The target was a bacterial GIY-YIG domain-containing protein, or possibly one domain of it. Its site was a surface of strands and helices mixing aromatic and charged side chains.

Target sequence: MFTVYVLKSLKNEKRYIGYTSKKLDIRLAEHNSGNSSWTRNNGPFQFVYQEEYQTKTEAIKREKFLKSGQGRKFLDQILKK

The starting design was a 67-residue minibinder: DEEKEEIEIEGQNLLTAILEKYPNLISGKEVNAAWARIRKMKTKKEAKEFFKKFRENPKEIIKKLLQ

Predicted starting complex, target first:
Amino acid sequence: MFTVYVLKSLKNEKRYIGYTSKKLDIRLAEHNSGNSSWTRNNGPFQFVYQEEYQTKTEAIKREKFLKSGQGRKFLDQILKK
Amino acid sequence: DEEKEEIEIEGQNLLTAILEKYPNLISGKEVNAAWARIRKMKTKKEAKEFFKKFRENPKEIIKKLLQ
């Protein structure tokens, strides 16, 4: 099982879109640990949206869509509240 | 595969349009449930019947999906 997820920075409102086969709480902790310069500069993060897929191929396809202009429009509607 | 892709494109566009029209109606959980249901459609006929119902009464469809 793969989860496509969207994070939002609590610091600057930047979004991160990724996928993982790990449990989401573990994946969030990894992002918030500051193990890369990007996560240190832009963290901490919270999960704001998720979708579940049975295959990696499906998750990758959806991640690409959510990173597109149409995906941004979709996420803007979900998250503007 | 081409039929399924067309269903998903049409379903995604509809979902975005419903969110624009009803910004306070649907949360991320509800969006995820609707998208999951759209992904289960196997034929265009089945999908178009669902899309028609979803357009006409989004609240009712969302309520049923969360039950």

Every structure and binding outcome here was computed rather than measured. The binder's first helix lay against target F65, K73, F74 and Q77, and its second reached the strand bearing Y49 and Y53. Substitutions always refer to the binder, and each trial modified the current lead, initially the starting design.

Trial 1 combined Q12S and E20D, and predicted that the target would be held far more weakly. In the first helix, Q12 had hydrogen-bonded to target R62 and rested against F65 and F74, while E20 had formed a salt bridge with target K73 and touched Q77. Both replacements were shorter and may have lacked the reach. The variant had no reliable placement, so its contacts were unknown.

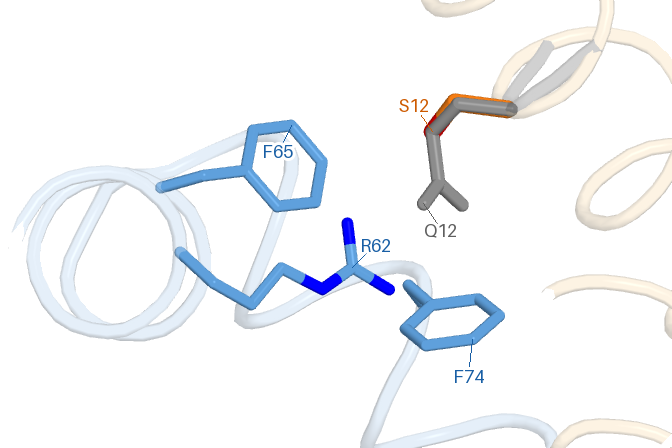
Q12S overlaid on the earlier pose near target R62, F65 and F74, with the old side chain gray, the new one orange and target residues blue. Each close-up shows one of several predicted models, with close polar atoms joined by dashes; only those that persist from model to model count as bonds in the text.

Trial 2, E20G with R39F, sent predicted affinity sharply down. Glycine removed the side chain facing target K73 and tends to loosen helices. In the second helix, R39 had lain against target Y53 and hydrogen-bonded to the backbone of E52, a bond phenylalanine's ring cannot make. The complex was uncertain, and either change could have been responsible.

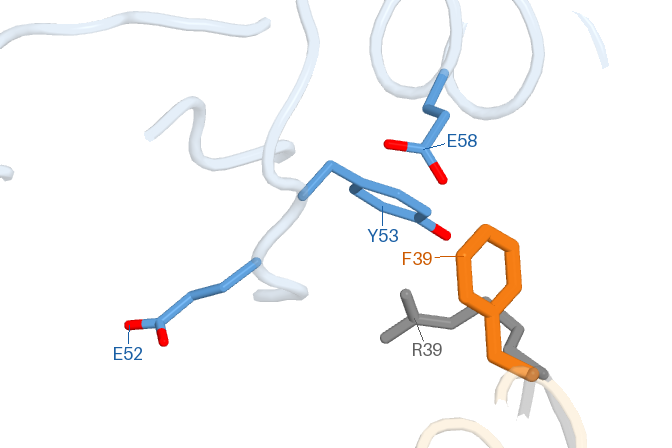
R39F overlaid on the earlier pose near target E52, Y53 and E58.

For trial 3, L15M with L19S, the bottom line was much poorer predicted binding. Both first-helix leucines had pressed against target F74, with L19 also meeting Q77. Flexible methionine and small, polar serine plausibly covered that aromatic ring less well, though no dependable pose showed this.

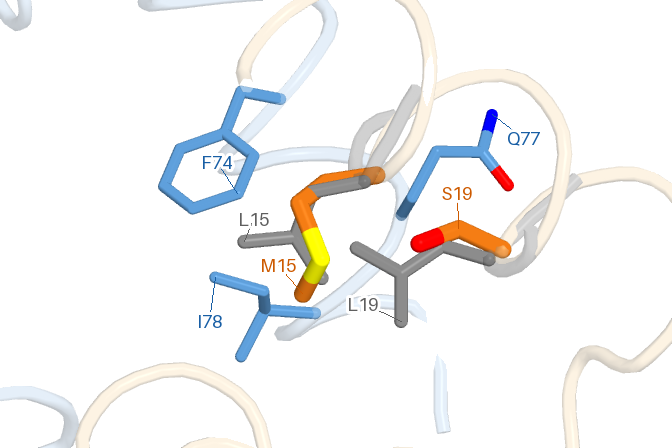
L15M and L19S overlaid on the earlier pose near target F74, Q77 and I78.

In trial 4, E8L seemed to diminish modelled affinity greatly and left the binder's position unresolved. E8, in the first helix, had made no lasting target contact, so the contacts did not explain the loss. Its negative charge may have suited nearby target K61.

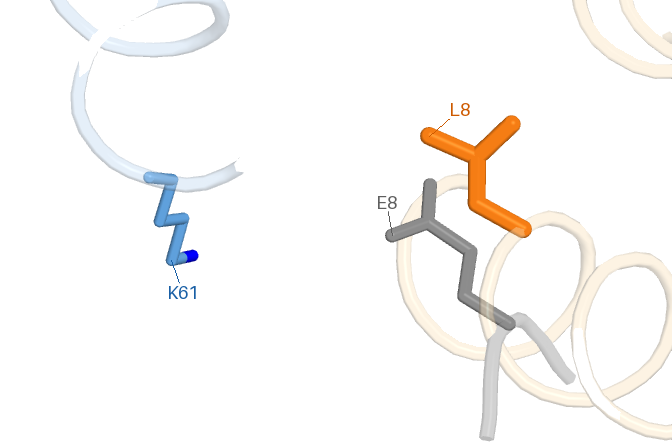
E8L beside target K61.

Trial 5 paired E20M with P23V and, against the current lead, was predicted to be far worse. Methionine could not form the salt bridge with target K73, and valine replaced a loop proline that had only grazed target K80 and K81. With no trustworthy pose, lost charge and altered loop shape both remained candidates.

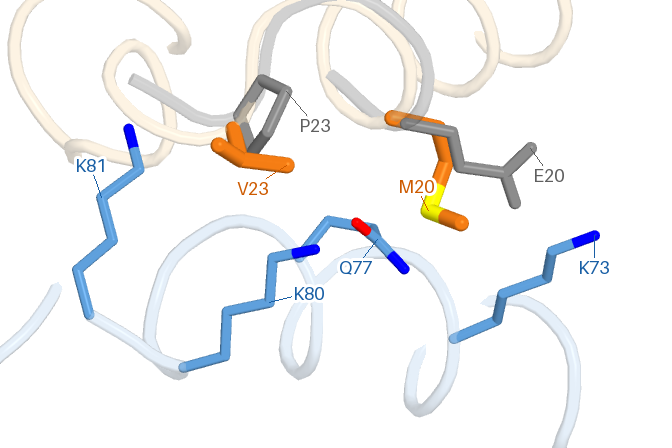
E20M and P23V overlaid on the earlier pose near target K73, Q77, K80 and K81.

Trial 6 introduced Q12V and N32Q, with which the target was expected to be held much more weakly. Valine could not reproduce the hydrogen bond to target R62. Glutamine lengthened a second-helix side chain that had brushed target Y49, Q50 and E51. No clear pose emerged, and the effects could not be separated.

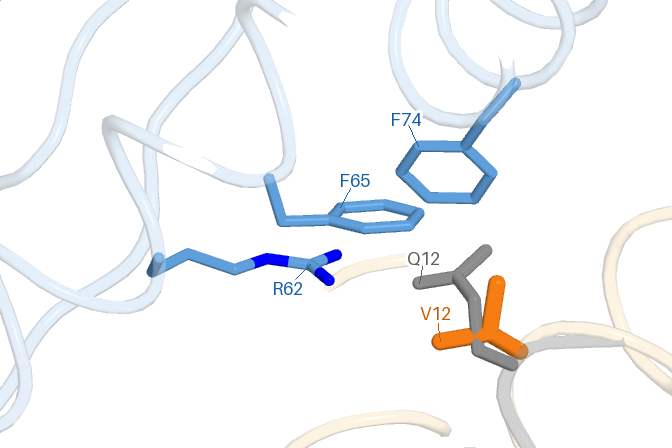
Q12V overlaid on the earlier pose near target R62, F65 and F74.

Trial 7 tested E20M alone, and predicted affinity dropped steeply, again without a settled pose. This substitution was therefore enough to account for trial 5, leaving P23V unjudged. Methionine is long but uncharged, suggesting that reach alone was insufficient beside target K73 and Q77.

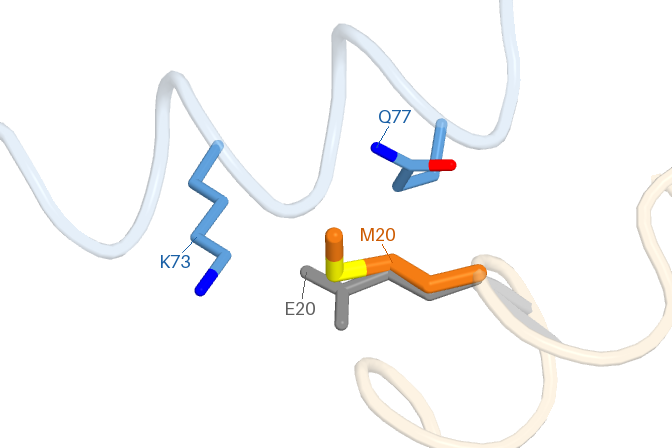
E20M overlaid on the earlier pose near target K73 and Q77.

The verdict on trial 8, I26T with G28A, was improved predicted binding. Loop residue I26 had skimmed target K81, whereas threonine made no persistent contact. G28, in the second helix, had lightly touched target Y49 and I78; alanine kept those touches and added V48. Its methyl group may have suited this nonpolar patch or steadied the helix, but neither substitution was tested alone. Both were carried into the new current lead.

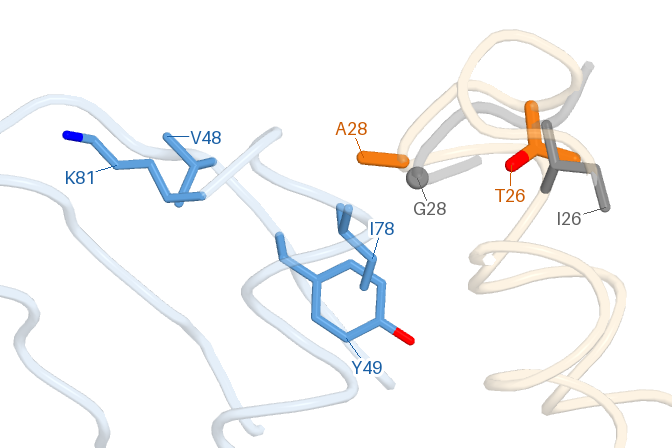
G28A and I26T beside target V48, Y49, I78 and K81.

In trial 9, Q12Y appeared to weaken computed affinity severely, and the binder could not be placed with confidence. Tyrosine can hydrogen-bond, but its rigid ring probably fitted poorly where slender glutamine had reached target R62 alongside F65 and F74.

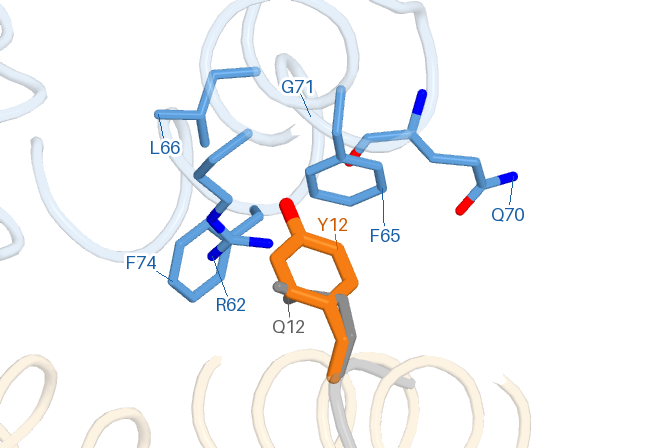
Q12Y overlaid on the earlier pose near target R62, F65, Q70 and F74.

Trial 10, A28D with V31L, was predicted to fall far below the current lead. V31, in the second helix, had nestled against target Y49, F74 and I78. Leucine may have crowded that spot, or aspartate may have put an unwelcome charge by the nonpolar patch that A28 had touched. The uncertain structure could not distinguish them.

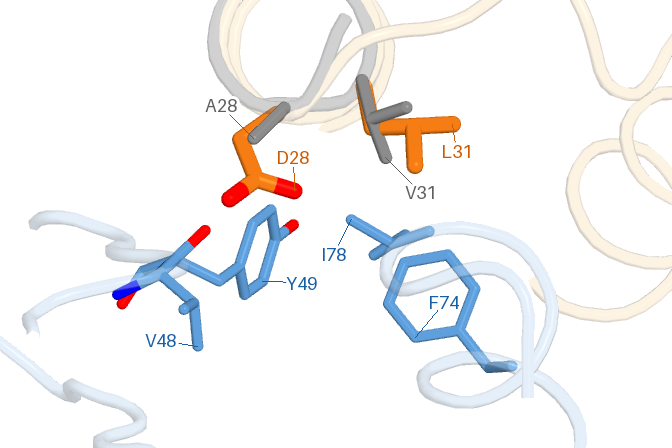
A28D and V31L overlaid on the earlier pose near target V48, Y49, F74 and I78.

With Q12E, in trial 11, the predicted hold on the target was far weaker and the pose unreliable. Glutamate has nearly glutamine's shape and might have paired with target R62. However, Q12 also lay against target F65 and F74, where partly burying a charge could be costly.

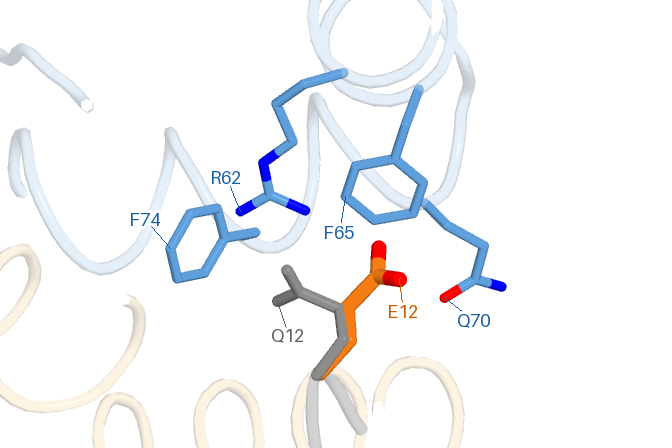
Q12E overlaid on the earlier pose near target R62, F65, Q70 and F74.

Trial 12, N32K, lowered predicted affinity sharply. In the current lead, N32 rested against target E51, so a positive charge might have looked attractive. Yet no credible complex resulted, perhaps because lysine was too long for the space beside the strand.

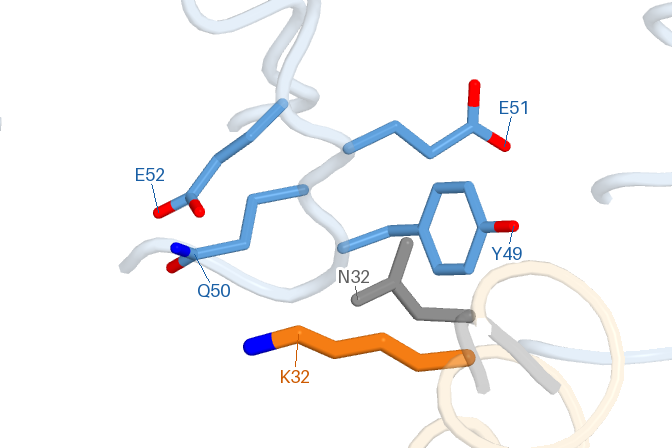
N32K beside target Y49, Q50, E51 and E52.

Trial 13 isolated E20D, and the upshot was much poorer predicted binding with no secure placement. Aspartate kept the charge but was one carbon shorter, and is less comfortable in helices. Taken with E20M, this suggested that both length and charge mattered opposite target K73 and Q77.

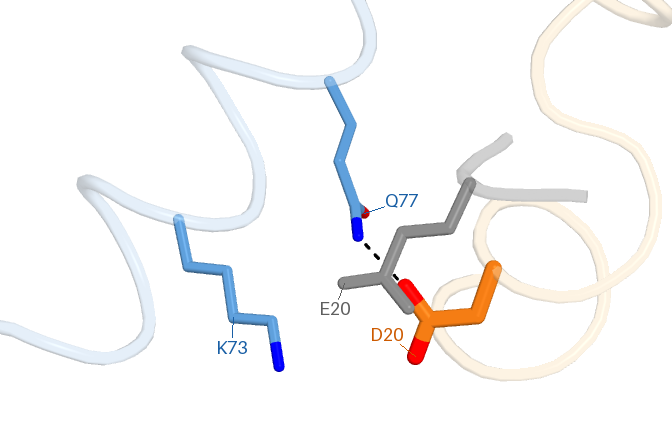
E20D beside target K73 and Q77.

In trial 14, Q12V by itself seemed to cut modelled affinity drastically, leaving the pose undefined. Valine is nonpolar enough for target F65 and F74, but short and unable to hydrogen-bond to R62. The loss in trial 6 thus need not have involved N32Q.

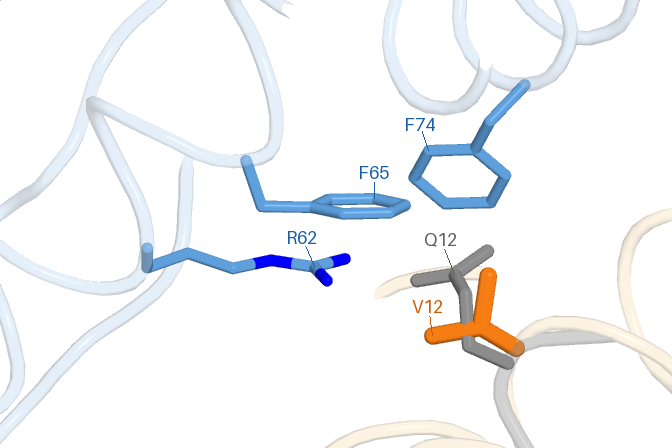
Q12V overlaid on the earlier pose near target R62, F65 and F74.

Trial 15, T16H, compared very poorly with the current lead in predicted binding. T16, in the first helix, had sat against target K73. Histidine's larger ring may have been hard to accommodate there, although the prediction was too uncertain to show a clash.

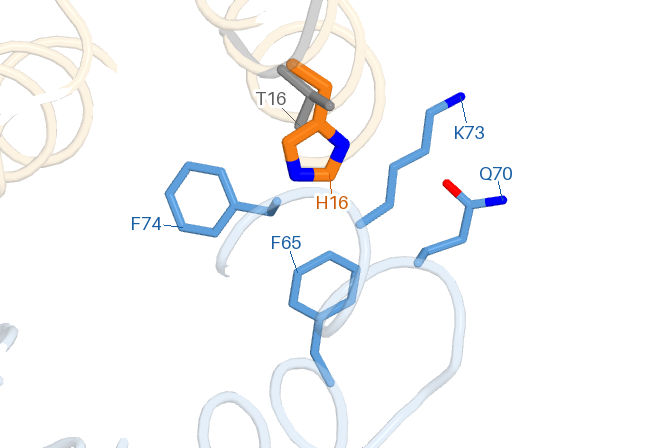
T16H overlaid on the earlier pose near target F65, Q70, K73 and F74.

Trial 16 introduced A28I, and the target was predicted to be held far more tightly. Where alanine had only brushed target V48, Y49 and I78, isoleucine settled against Y49, probably giving that aromatic residue a better hydrophobic partner. Elsewhere, binder E8 gained a salt bridge with target K61, and binder N32 gained hydrogen bonds to Y49 and the backbone of Q50.

Meanwhile binder E20 lost its salt bridge with K73, W35 its contact with E51, and R39 its hydrogen bond to the E52 backbone. The gain may therefore have reflected a wider resettling, and the K73 bridge was evidently dispensable in this arrangement. A28I was carried into the current lead.

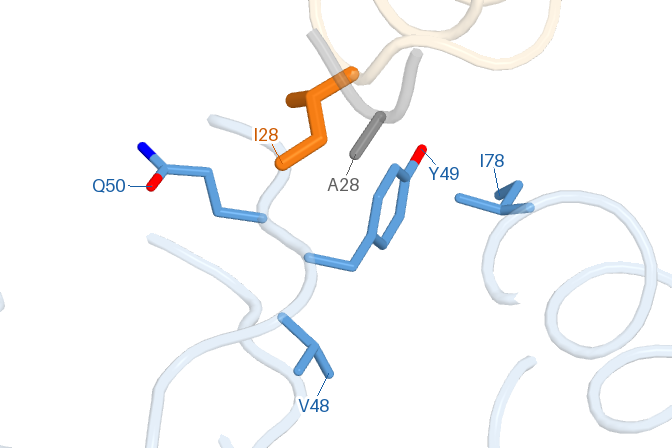
A28I beside target V48, Y49, Q50 and I78.

Trial 17 applied Q12V to this new lead, and predicted affinity fell steeply, with no convincing pose. Q12 had retained its contacts with target R62, F65 and F74, and the gain from I28 apparently could not compensate for disturbing them.

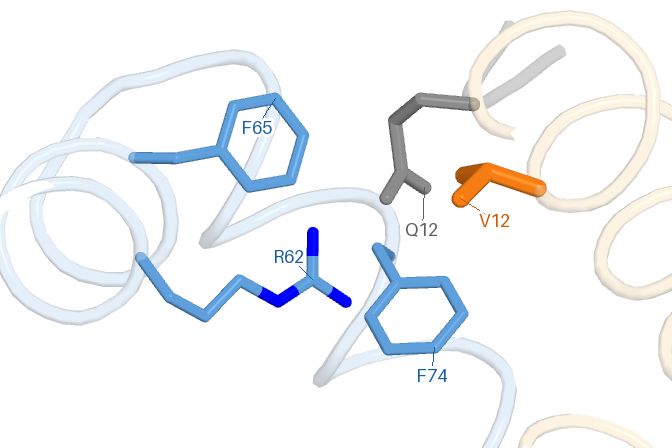
Q12V beside target R62, F65 and F74.

For trial 18, N32Y, the result was much poorer predicted binding and an unresolved complex. Asparagine's small amide had been hydrogen-bonding to target Y49 and the Q50 backbone. Tyrosine, like lysine earlier, was probably too large to sit so close to the strand.

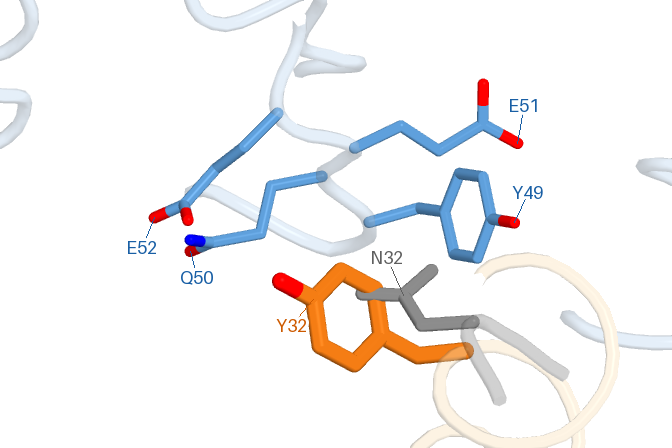
N32Y beside target Y49, Q50, E51 and E52.

In trial 19, E20R with R39Q appeared to reduce computed affinity heavily. E20 had still touched target Q77, and arginine brought a positive charge near K73. R39 had lain against target Y53 and now formed a salt bridge with E58, which neutral glutamine could not preserve. Without a dependable pose or separate tests, neither could be singled out.

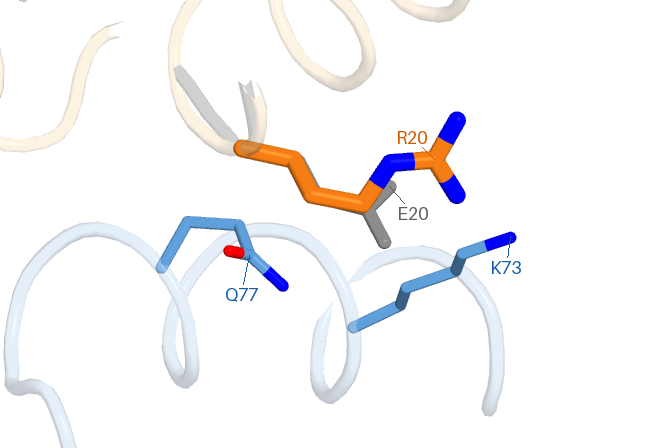
E20R overlaid on the earlier pose near target K73 and Q77.

The best design overall came from trial 16 and differed from the start by I26T and G28I. It had a confidently modelled interface and far better predicted binding than the starting design.

Final sequence: DEEKEEIEIEGQNLLTAILEKYPNLTSIKEVNAAWARIRKMKTKKEAKEFFKKFRENPKEIIKKLLQ

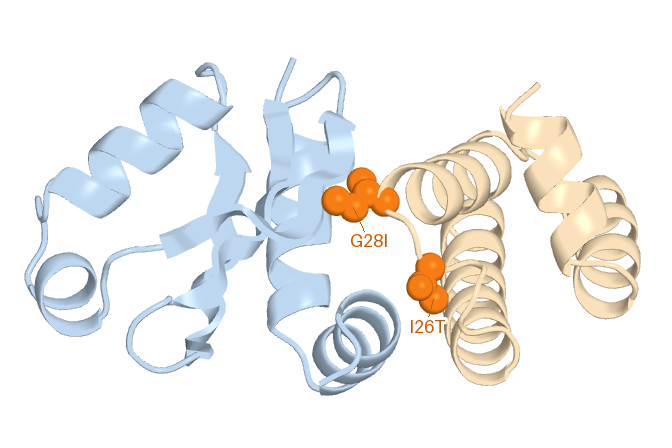
The final complex, with the target pale blue, the binder pale orange and side chains that differ from the start as orange spheres.

The predictions favored a binder that covered target Y49, F74 and I78 with nonpolar side chains: leucines at 15 and 19, valine at 31 and, most clearly, isoleucine at 28. Around these, they favored polar residues of the right size: neutral glutamine at 12 for target R62, compact threonine at 16 against K73, and asparagine at 32 for Y49 and the Q50 backbone. Glutamate was preferred at 8, opposite target K61, and at 20, beside Q77. Binder W35, never varied, hydrogen-bonded to target Y53 and lay against R62, while R39 met Y53 and E58.

The predictions argued against bulkier residues at 16 or 32, leucine at 8, and every replacement tried at 12 or 20, even the conservative Q12E and E20D. The cases for keeping L15, L19, V31 and R39 were less certain, since these were changed only in pairs.